Mutating a minibinder against a DUF2384 domain-containing protein from Undibacterium

Target sequence: MLIKEKSSTAAARASKPVGASKLRSAVKNPTPRLKAVGGRSGTLDPRMFANIVEHGPRGFDAVQLIREGFPAKILKSVSGFFGETEARILSIVRVPATTASRLEKAAAKIDSAATERVYRMGAVTRMAIEIFEDKEHAIAWMRQPNLALGNAMPLELMDTEPGAVSVRQILNAIATGGVA

Starting binder: SERQRRVAARLWARLTRHLAANLRVLAELEEKARRSGEPFTPEERARYEKAQFNVVINLDHMRKLIEAARA

A model of the two together, with the target as the first chain:
């Protein structure tokens, strides 16, 4: 029987800078864009979540952002970014549809637990982009069943910290090979 | 695009090197156990299982790269 590390040995770092010109344009104004992300009238806006993926705070710097909460309209942005249904995203972040609708209409924020789940989706996807050096491939990889995860989708595992650790360990193994 | 092909080729080369390295770990531990006639120690078991896991990760991703190239 394999030890739990087998199913959780995935973490990764980008080995090369992302070379896409589109990513370079997005990086030109990293910090002010996060503040300016307000999105239009509650429609899908992939750039709101994409900005968190590309420019969002890392590690300790994310603590205050998670405690404050993301605007509820970010959930539609996540849906657009991954090309997943809103229902799927709500299931992963554990926000009922009626709650999401009410919060969005009130221009309110989702709670810190849901914010952390959204943040994990962004942070893990950023790691995948850095490692694969291909944004489209990284997004697809997050949505594809993965044999090392028992055919679960990496995206589905962002609902818990151990799930995210498992996905990070897989990414790290892809980046480094895991052999000393 | 040409950029995407170059990136995929580099990732493929990396996955290939990692696959070969992990397969060598499996082969070395299997040969040692075969010669000694003894079961793996707990450390050898953990190392063997980690190498198995890394092989799965590499093969799964290589298959996905092949499928992406066919699409």
């Amino acid at each position: 029987m394999l030890i739990k590390e087998k199913s959780s040995t995935a973490a990764a770092r980008a080995s090369k800078p992302v070379g896409a010109s589109k990513l370079r344009s997005a990086v030109k104004n990293p910090t002010p864009r996060l503040k300016a992300v307000g999105g239009r009238s509650g429609t899908l806006d992939p750039r709101m979540f994409a900005n968190i993926v590309e420019h969002g705070p890392r590690g300790f710097d994310a603590v205050q952002l998670i405690r404050e909460g993301f605007p509820a309209k970010i959930l539609k942005s996540v849906s657009g970014f991954f090309g997943e249904t809103e229902a799927r995203i709500l299931s992963i972040v554990r926000v009922p549809a009626t709650t999401a609708s009410r919060l969005e209409k009130a221009a309110a924020k989702i709670d810190s637990a849901a914010t952390e789940r959204v943040y994990r989706m962004g942070a893990v996807t950023r790691m995948a982009i850095e490692i694969f050096e291909d944004k489209e491939h990284a997004i697809a990889w997050m949505r594809q069943p993965n044999l090392a995860l028992g055919n679960a989708m990496p995206l589905e595992l962002m609902d818990t910290e151990p799930g995210a650790v498992s996905v990070r360990q897989i990414l790290n193994a892809i980046a480094t090979g895991g052999v000393a | 695009s040409e950029r995407q092909r170059r990136v995929a080729a580099r990732l493929w080369a990396r996955l290939t090197r990692h696959l070969a390295a992990n397969l060598r770990v499996l082969a070395e531990l299997e040969e040692k156990a075969r010669r000694s006639g003894e079961p793996f120690t707990p450390e050898e078991r953990a190392r063997y299982e980690k190498a198995q896991f890394n092989v799965v990760i590499n093969l799964d991703h290589m298959r996905k790269l092949i499928e992406a190239a066919r699409a």

All structures and binding effects here were computed rather than measured, so they could be mistaken.

Step 1. N22->S/E49->L changed both binder helices. N22, on helix 1, had hydrogen-bonded to the backbone of target G177, while E49, on helix 2, had no lasting contact. Judged against the baseline (here the starting binder), the predicted hold was looser, and the pair was dropped. Neither new residue engaged the target, the pose shifted, and binder I57 left target A148. Serine may have been too short to reach G177, though the two mutations were not separated.

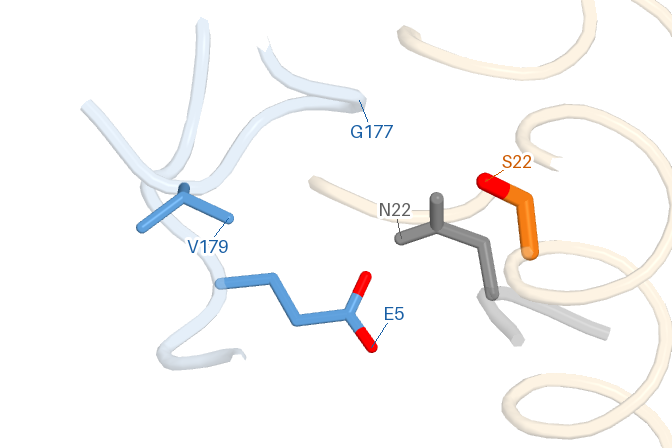
N22->S near target G177 and V179, with the old side chain in gray, the new one in orange and target residues in blue. Here and below, any dashes link polar atoms that lie close in one sampled model; the discussion ignores those that don't recur across predictions.

Step 2. F53->H/N54->I altered neighbors on helix 2. F53 had rested against target A148, and N54 had grazed target A173, G177 and G178. The variant was predicted to bind about as tightly as the baseline, which stayed in place. H53 still covered A148, while I54 only brushed target G178 and A180. Apparently one ring could stand in for another at 53.

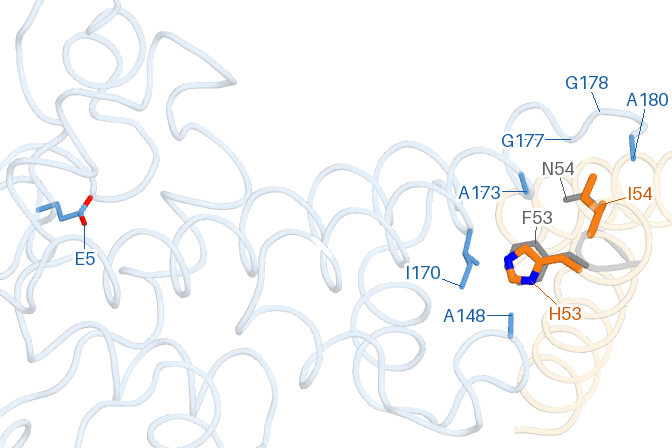
F53->H/N54->I with target A148, A173, G177, G178 and A180.

Step 3. L11->Y replaced a helix 1 leucine in light contact with target F132, H137 and I174. Once it was made, the predicted interaction was severely undermined, and the mutation was discarded. The binder could no longer be placed reliably. Despite its light contacts, leucine probably occupied a space too tight for a rigid ring with a polar tip.

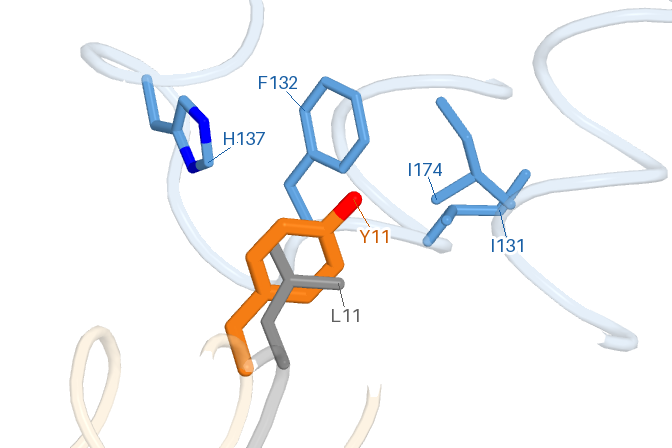
L11->Y beside target I131, F132, H137 and I174.

Step 4. Q4->R/F53->Q changed Q4, which had hydrogen-bonded to target E136 from the start of helix 1, and F53, which lay on target A148. With this pair, the binder was expected to bind more avidly, and it became the baseline. R4 formed salt bridges with target D134 and E136, while Q53 only skimmed A148. Binder D60 also gained a hydrogen bond to target N146, and binder L65 met target H137. A long, positive side chain suits that acidic patch, but neither mutation was tried alone, so the credit belongs to the pair.

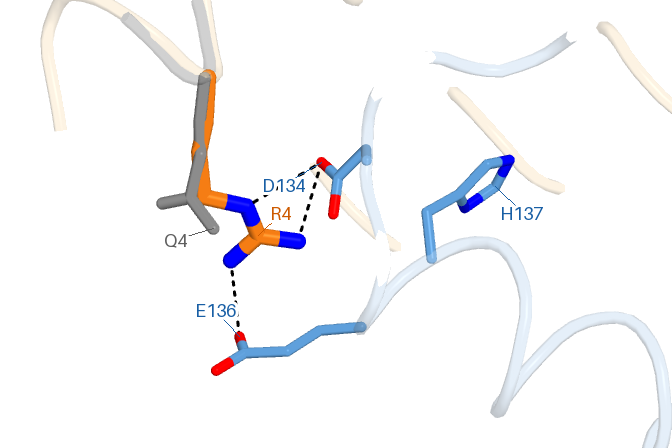
Q4->R with target D134, E136 and H137.

Step 5. R10->Q swapped out a helix 1 arginine that had formed a salt bridge with target E133. The computed verdict for binding was no change, and R10 stayed. Q10 made no persistent contact, so the bridge seemed dispensable, perhaps because water competes well for charges at a protein's surface.

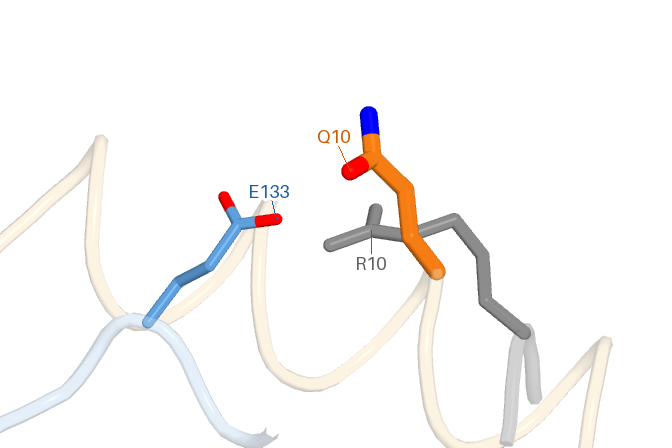
R10->Q opposite target E133.

Step 6. V56->I enlarged a helix 2 residue nestled against target L147 and A148. The modelled hold was neither firmer nor looser than the baseline's, so valine remained. I56 touched the same residues. Elsewhere, binder N22 picked up target V179 and binder D60 lost its bond to target N146. The extra carbon seemed to fit without adding useful packing.

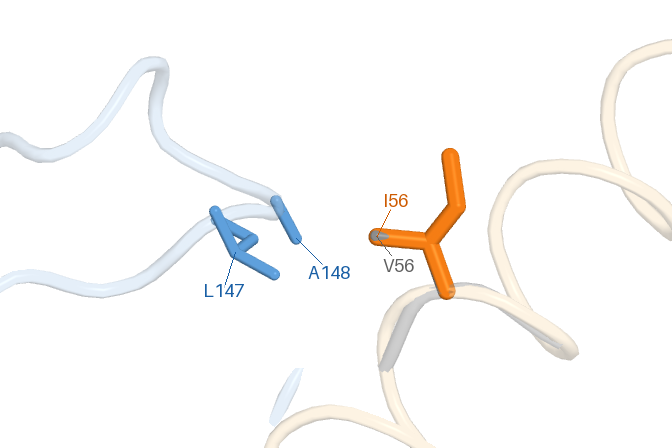
V56->I against target L147 and A148.

Step 7. I57->M changed the helix 2 residue seated among target A148, I170, A173 and I174. The variant was predicted to bind far less tightly than the baseline and was rejected. No dependable pose emerged. Both side chains are hydrophobic, so shape was the likely problem: a longer, flexible methionine may not fill a site suited to compact, branched isoleucine.

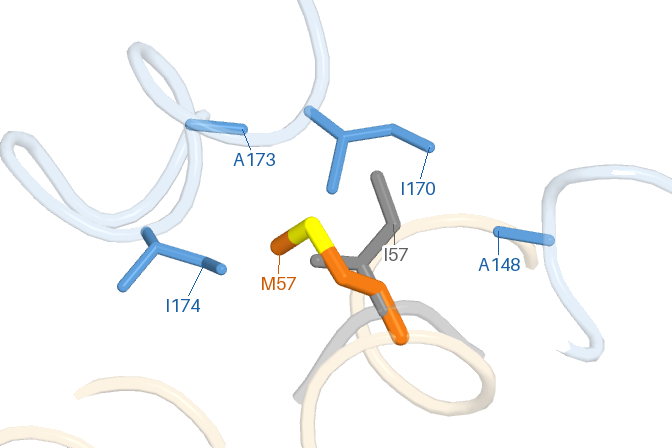
I57->M among target A148, I170, A173 and I174.

Step 8. V25->I lengthened a helix 1 residue that had no regular contact with the target. With it in place, the predicted interaction was preserved as in the baseline, and the mutation was not kept. I25 reached target V179, while the bond from binder D60 to target N146 disappeared. V179 sits near the target's C-terminus, which may be too mobile to reward extra packing.

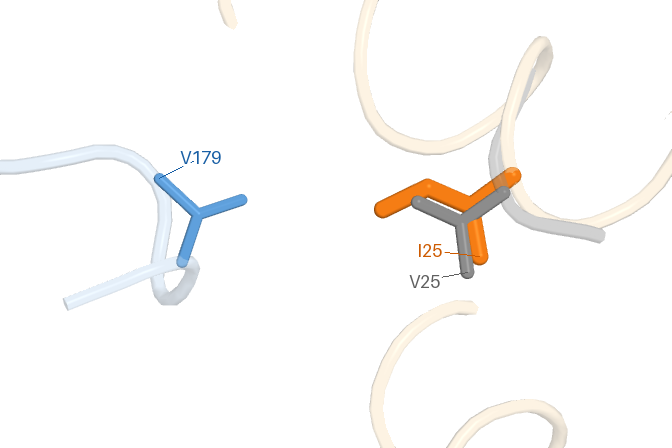
V25->I near target V179.

Step 9. A21->I added bulk at a helix 1 position that had not engaged the target. The binder was expected to bind much as before, so the baseline stood. I21 only grazed target V179, presumably burying too little surface to matter.

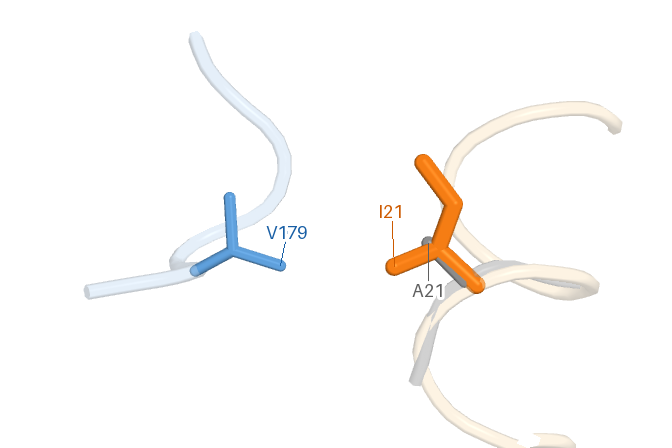
A21->I near target V179.

Step 10. R4->Y/D60->M replaced charged residues on both helices. R4 had paired with target D134 and E136. D60 had lain against target N146 and L147, hydrogen-bonding to N146 and to the L147 backbone. The computed verdict was severe impairment, and both mutations were discarded. There was no trustworthy pose to inspect. Tyrosine cannot form salt bridges and methionine is a poor hydrogen-bond partner, so either loss, or both, could have been responsible.

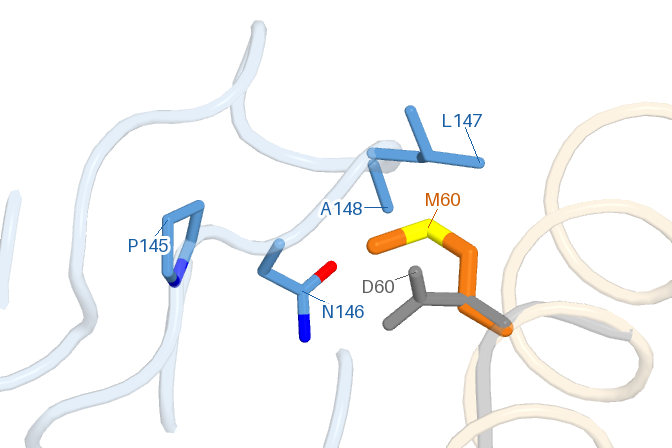
D60->M, with the variant laid onto the earlier design's pose, beside target P145, N146, L147 and A148.

Step 11. A21->Y put an aromatic ring in place of the helix 1 alanine, which had no stable target contact. Compared with the baseline, the predicted hold was neither firmer nor looser, and alanine stayed. Y21 did settle against target V179. Together with steps 8 and 9, this suggested that the edge around V179 had room for larger residues but offered little in return.

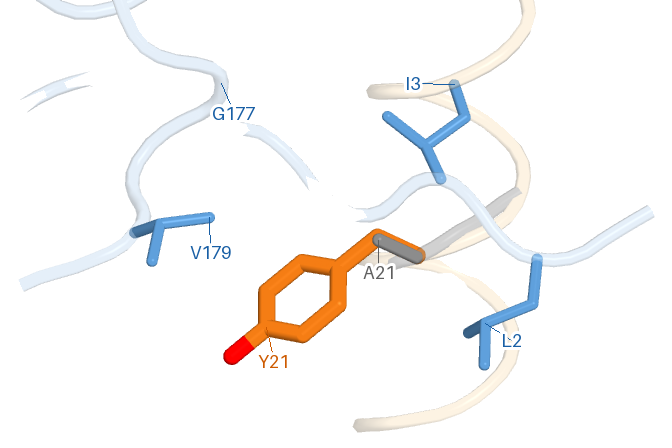
A21->Y, with the old binder laid onto the new pose, near target L2, I3, G177 and V179.

Step 12. H61->E changed a helix 2 histidine that had contacted target F132, H137, W141 and I174 and hydrogen-bonded to H137 and W141. The variant was predicted to bind more tightly and became the baseline. E61 kept a hydrogen bond to W141 and still lay against W141 and I174, but left F132 and H137. Binder I57, D60 and L65 also lost contacts with target A173, N146 and H137, respectively. A carboxylate may be a better acceptor for the tryptophan's ring NH, although the contacts alone did not explain the gain.

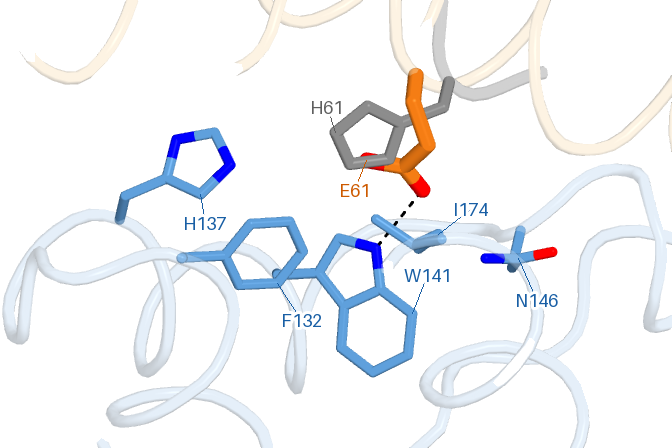
H61->E with target F132, H137, W141, N146 and I174.

Step 13. V56->I was tried again on the new baseline, where V56 leaned on target L147. Once it was made, the modelled interaction was preserved, and valine was again retained. I56 reached target A148 as well as L147. As in step 6, either branched side chain appeared adequate for this patch.

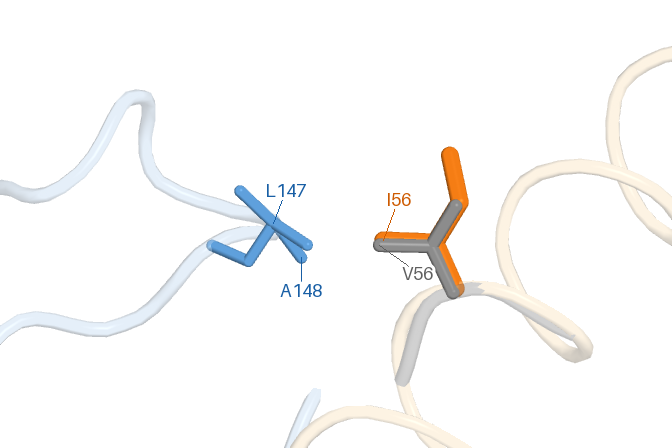
V56->I beside target L147 and A148.

Step 14. V7->I extended a helix 1 residue that sat against target E133. The binder was expected to bind just as before, and the mutation was not carried forward. I7 touched the same glutamate, whose short nonpolar stretch probably had little more surface to offer.

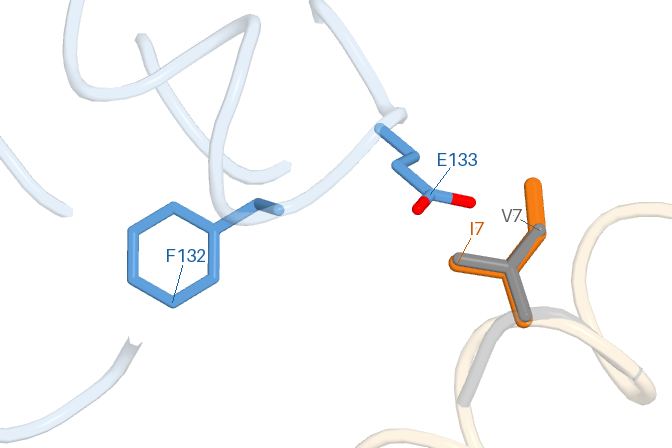
V7->I next to target F132 and E133.

Step 15. N58->F replaced a helix 2 asparagine that had made no consistent target contact. The computed verdict for binding was improvement, and this became the baseline. The pose shifted, and F58 packed against target A173, I174 and G177. The ring probably covered nonpolar surface at the end of the target helix that asparagine had left unused, right beside the site held by binder I57.

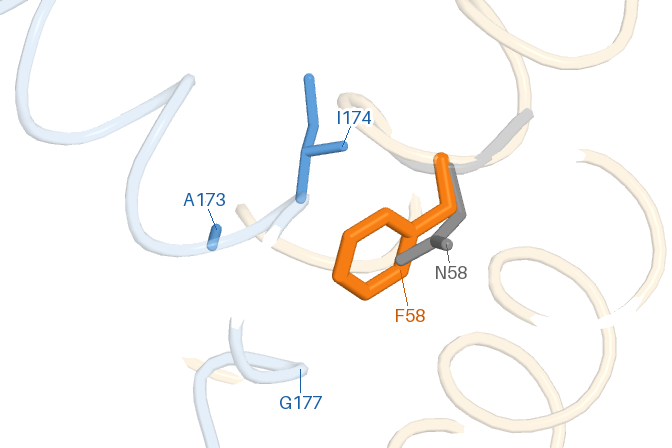
N58->F, with the old binder laid onto the new pose, against target A173, I174 and G177.

Step 16. H18->F/S36->A changed two helix 1 residues. H18 had hydrogen-bonded to the backbone of target I174 and G177 and rested on I174, T176 and G177, while S36 had no lasting contact. The predicted hold matched the baseline's, so neither was kept. F18 lay on target A175, T176 and G177 without hydrogen bonds, and A36 stayed out of contact. Binder R14 moved its backbone bond from target I131 to I174, and binder F58 lost I174. Ring packing and the rearranged R14 may have offset the missing bonds.

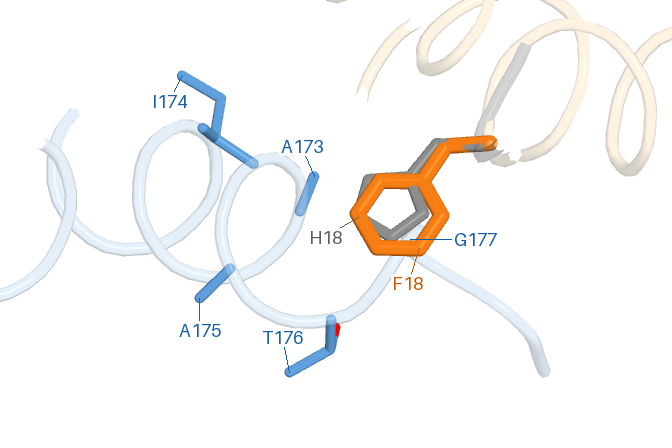
H18->F along target A173, I174, A175, T176 and G177.

Step 17. K50->R exchanged one positive residue for another on helix 2, where K50 had just brushed target G178. The variant was predicted to bind about as tightly as the baseline, and lysine stayed. The pose shifted and R50 found no regular partner, suggesting that this position contributed little.

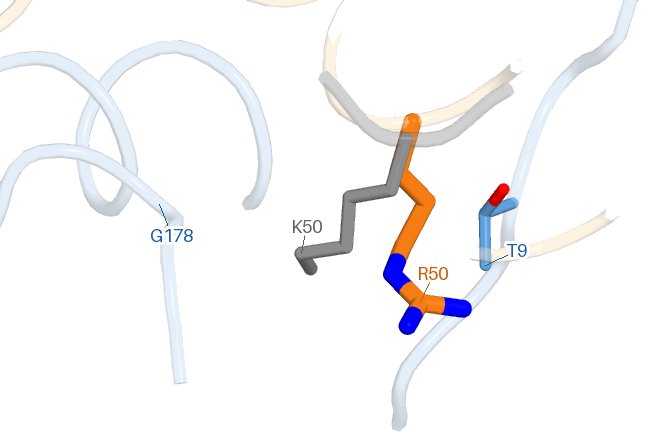
K50->R with target T9 and G178.

Step 18. N22->Q lengthened the helix 1 amide that had bonded to the backbone of target G177 and touched target V179. With it made, the predicted interaction was preserved, and N22 was retained. Q22 kept the G177 bond in a shifted pose but left V179. Binder R4 added packing on target D134, while binder H18 and F58 lost target T176 and I174, respectively. Read alongside step 1, this hinted that reaching the G177 backbone mattered more than which amide did it.

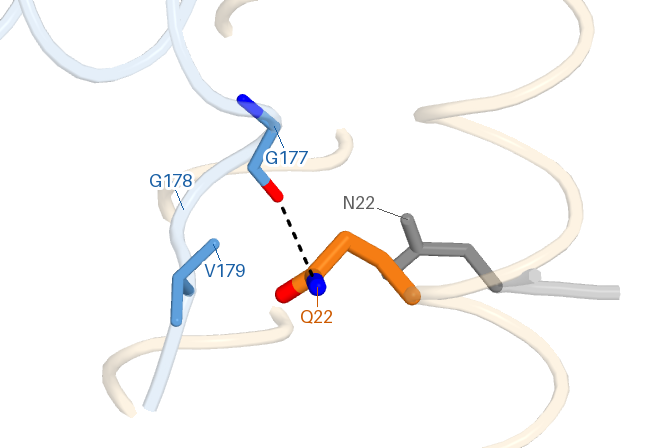
N22->Q near target G177, G178 and V179.

The best design overall came from step 15 and carried Q4->R/F53->Q/N58->F/H61->E. It was predicted to bind far better than the starting binder, with a confidently modelled interface.

Final binder: SERRRRVAARLWARLTRHLAANLRVLAELEEKARRSGEPFTPEERARYEKAQQNVVIFLDEMRKLIEAARA

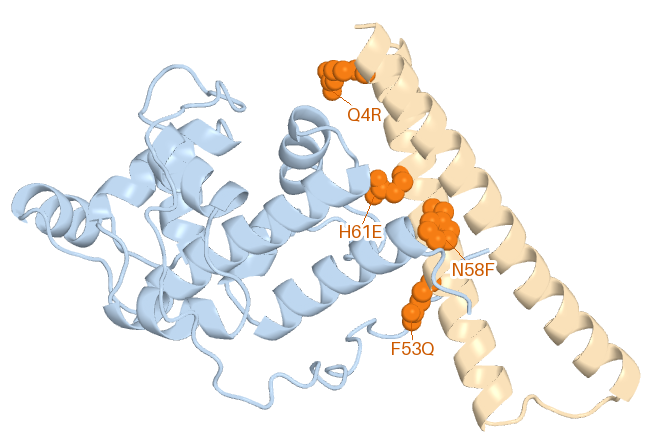
The whole final complex, with the target in pale blue, the binder in pale orange and side chains that differ from the start as orange spheres.

For this target, the predictions favored a closely fitted hydrophobic center. That meant branched isoleucine at binder position 57 against target A148, I170 and I174, phenylalanine at 58 over target A173, I174 and G177, and leucine at 11 against target F132. Valine or isoleucine served equally at 56, on target L147 and A148.

Around that center, they favored well-placed polar groups, most clearly glutamate at binder 61 for target W141. Arginine at 4 for target D134 and E136, aspartate at 60 for the target L147 backbone, and an amide at 22 for the target G177 backbone also looked worth keeping, though the evidence for needing them came from paired mutations. Binder R14 and K64 bonded to the backbone of target I131 and P145 but were never varied, and H18, which bonded to that of target I174 and G177, appeared replaceable by phenylalanine.

The changes to avoid, by these predictions, were tyrosine at binder 11, methionine at 57, R4->Y/D60->M and, less severely, N22->S/E49->L. Extra bulk at binder 7, 21 or 25 brought no predicted gain, and the charge at 10 appeared optional.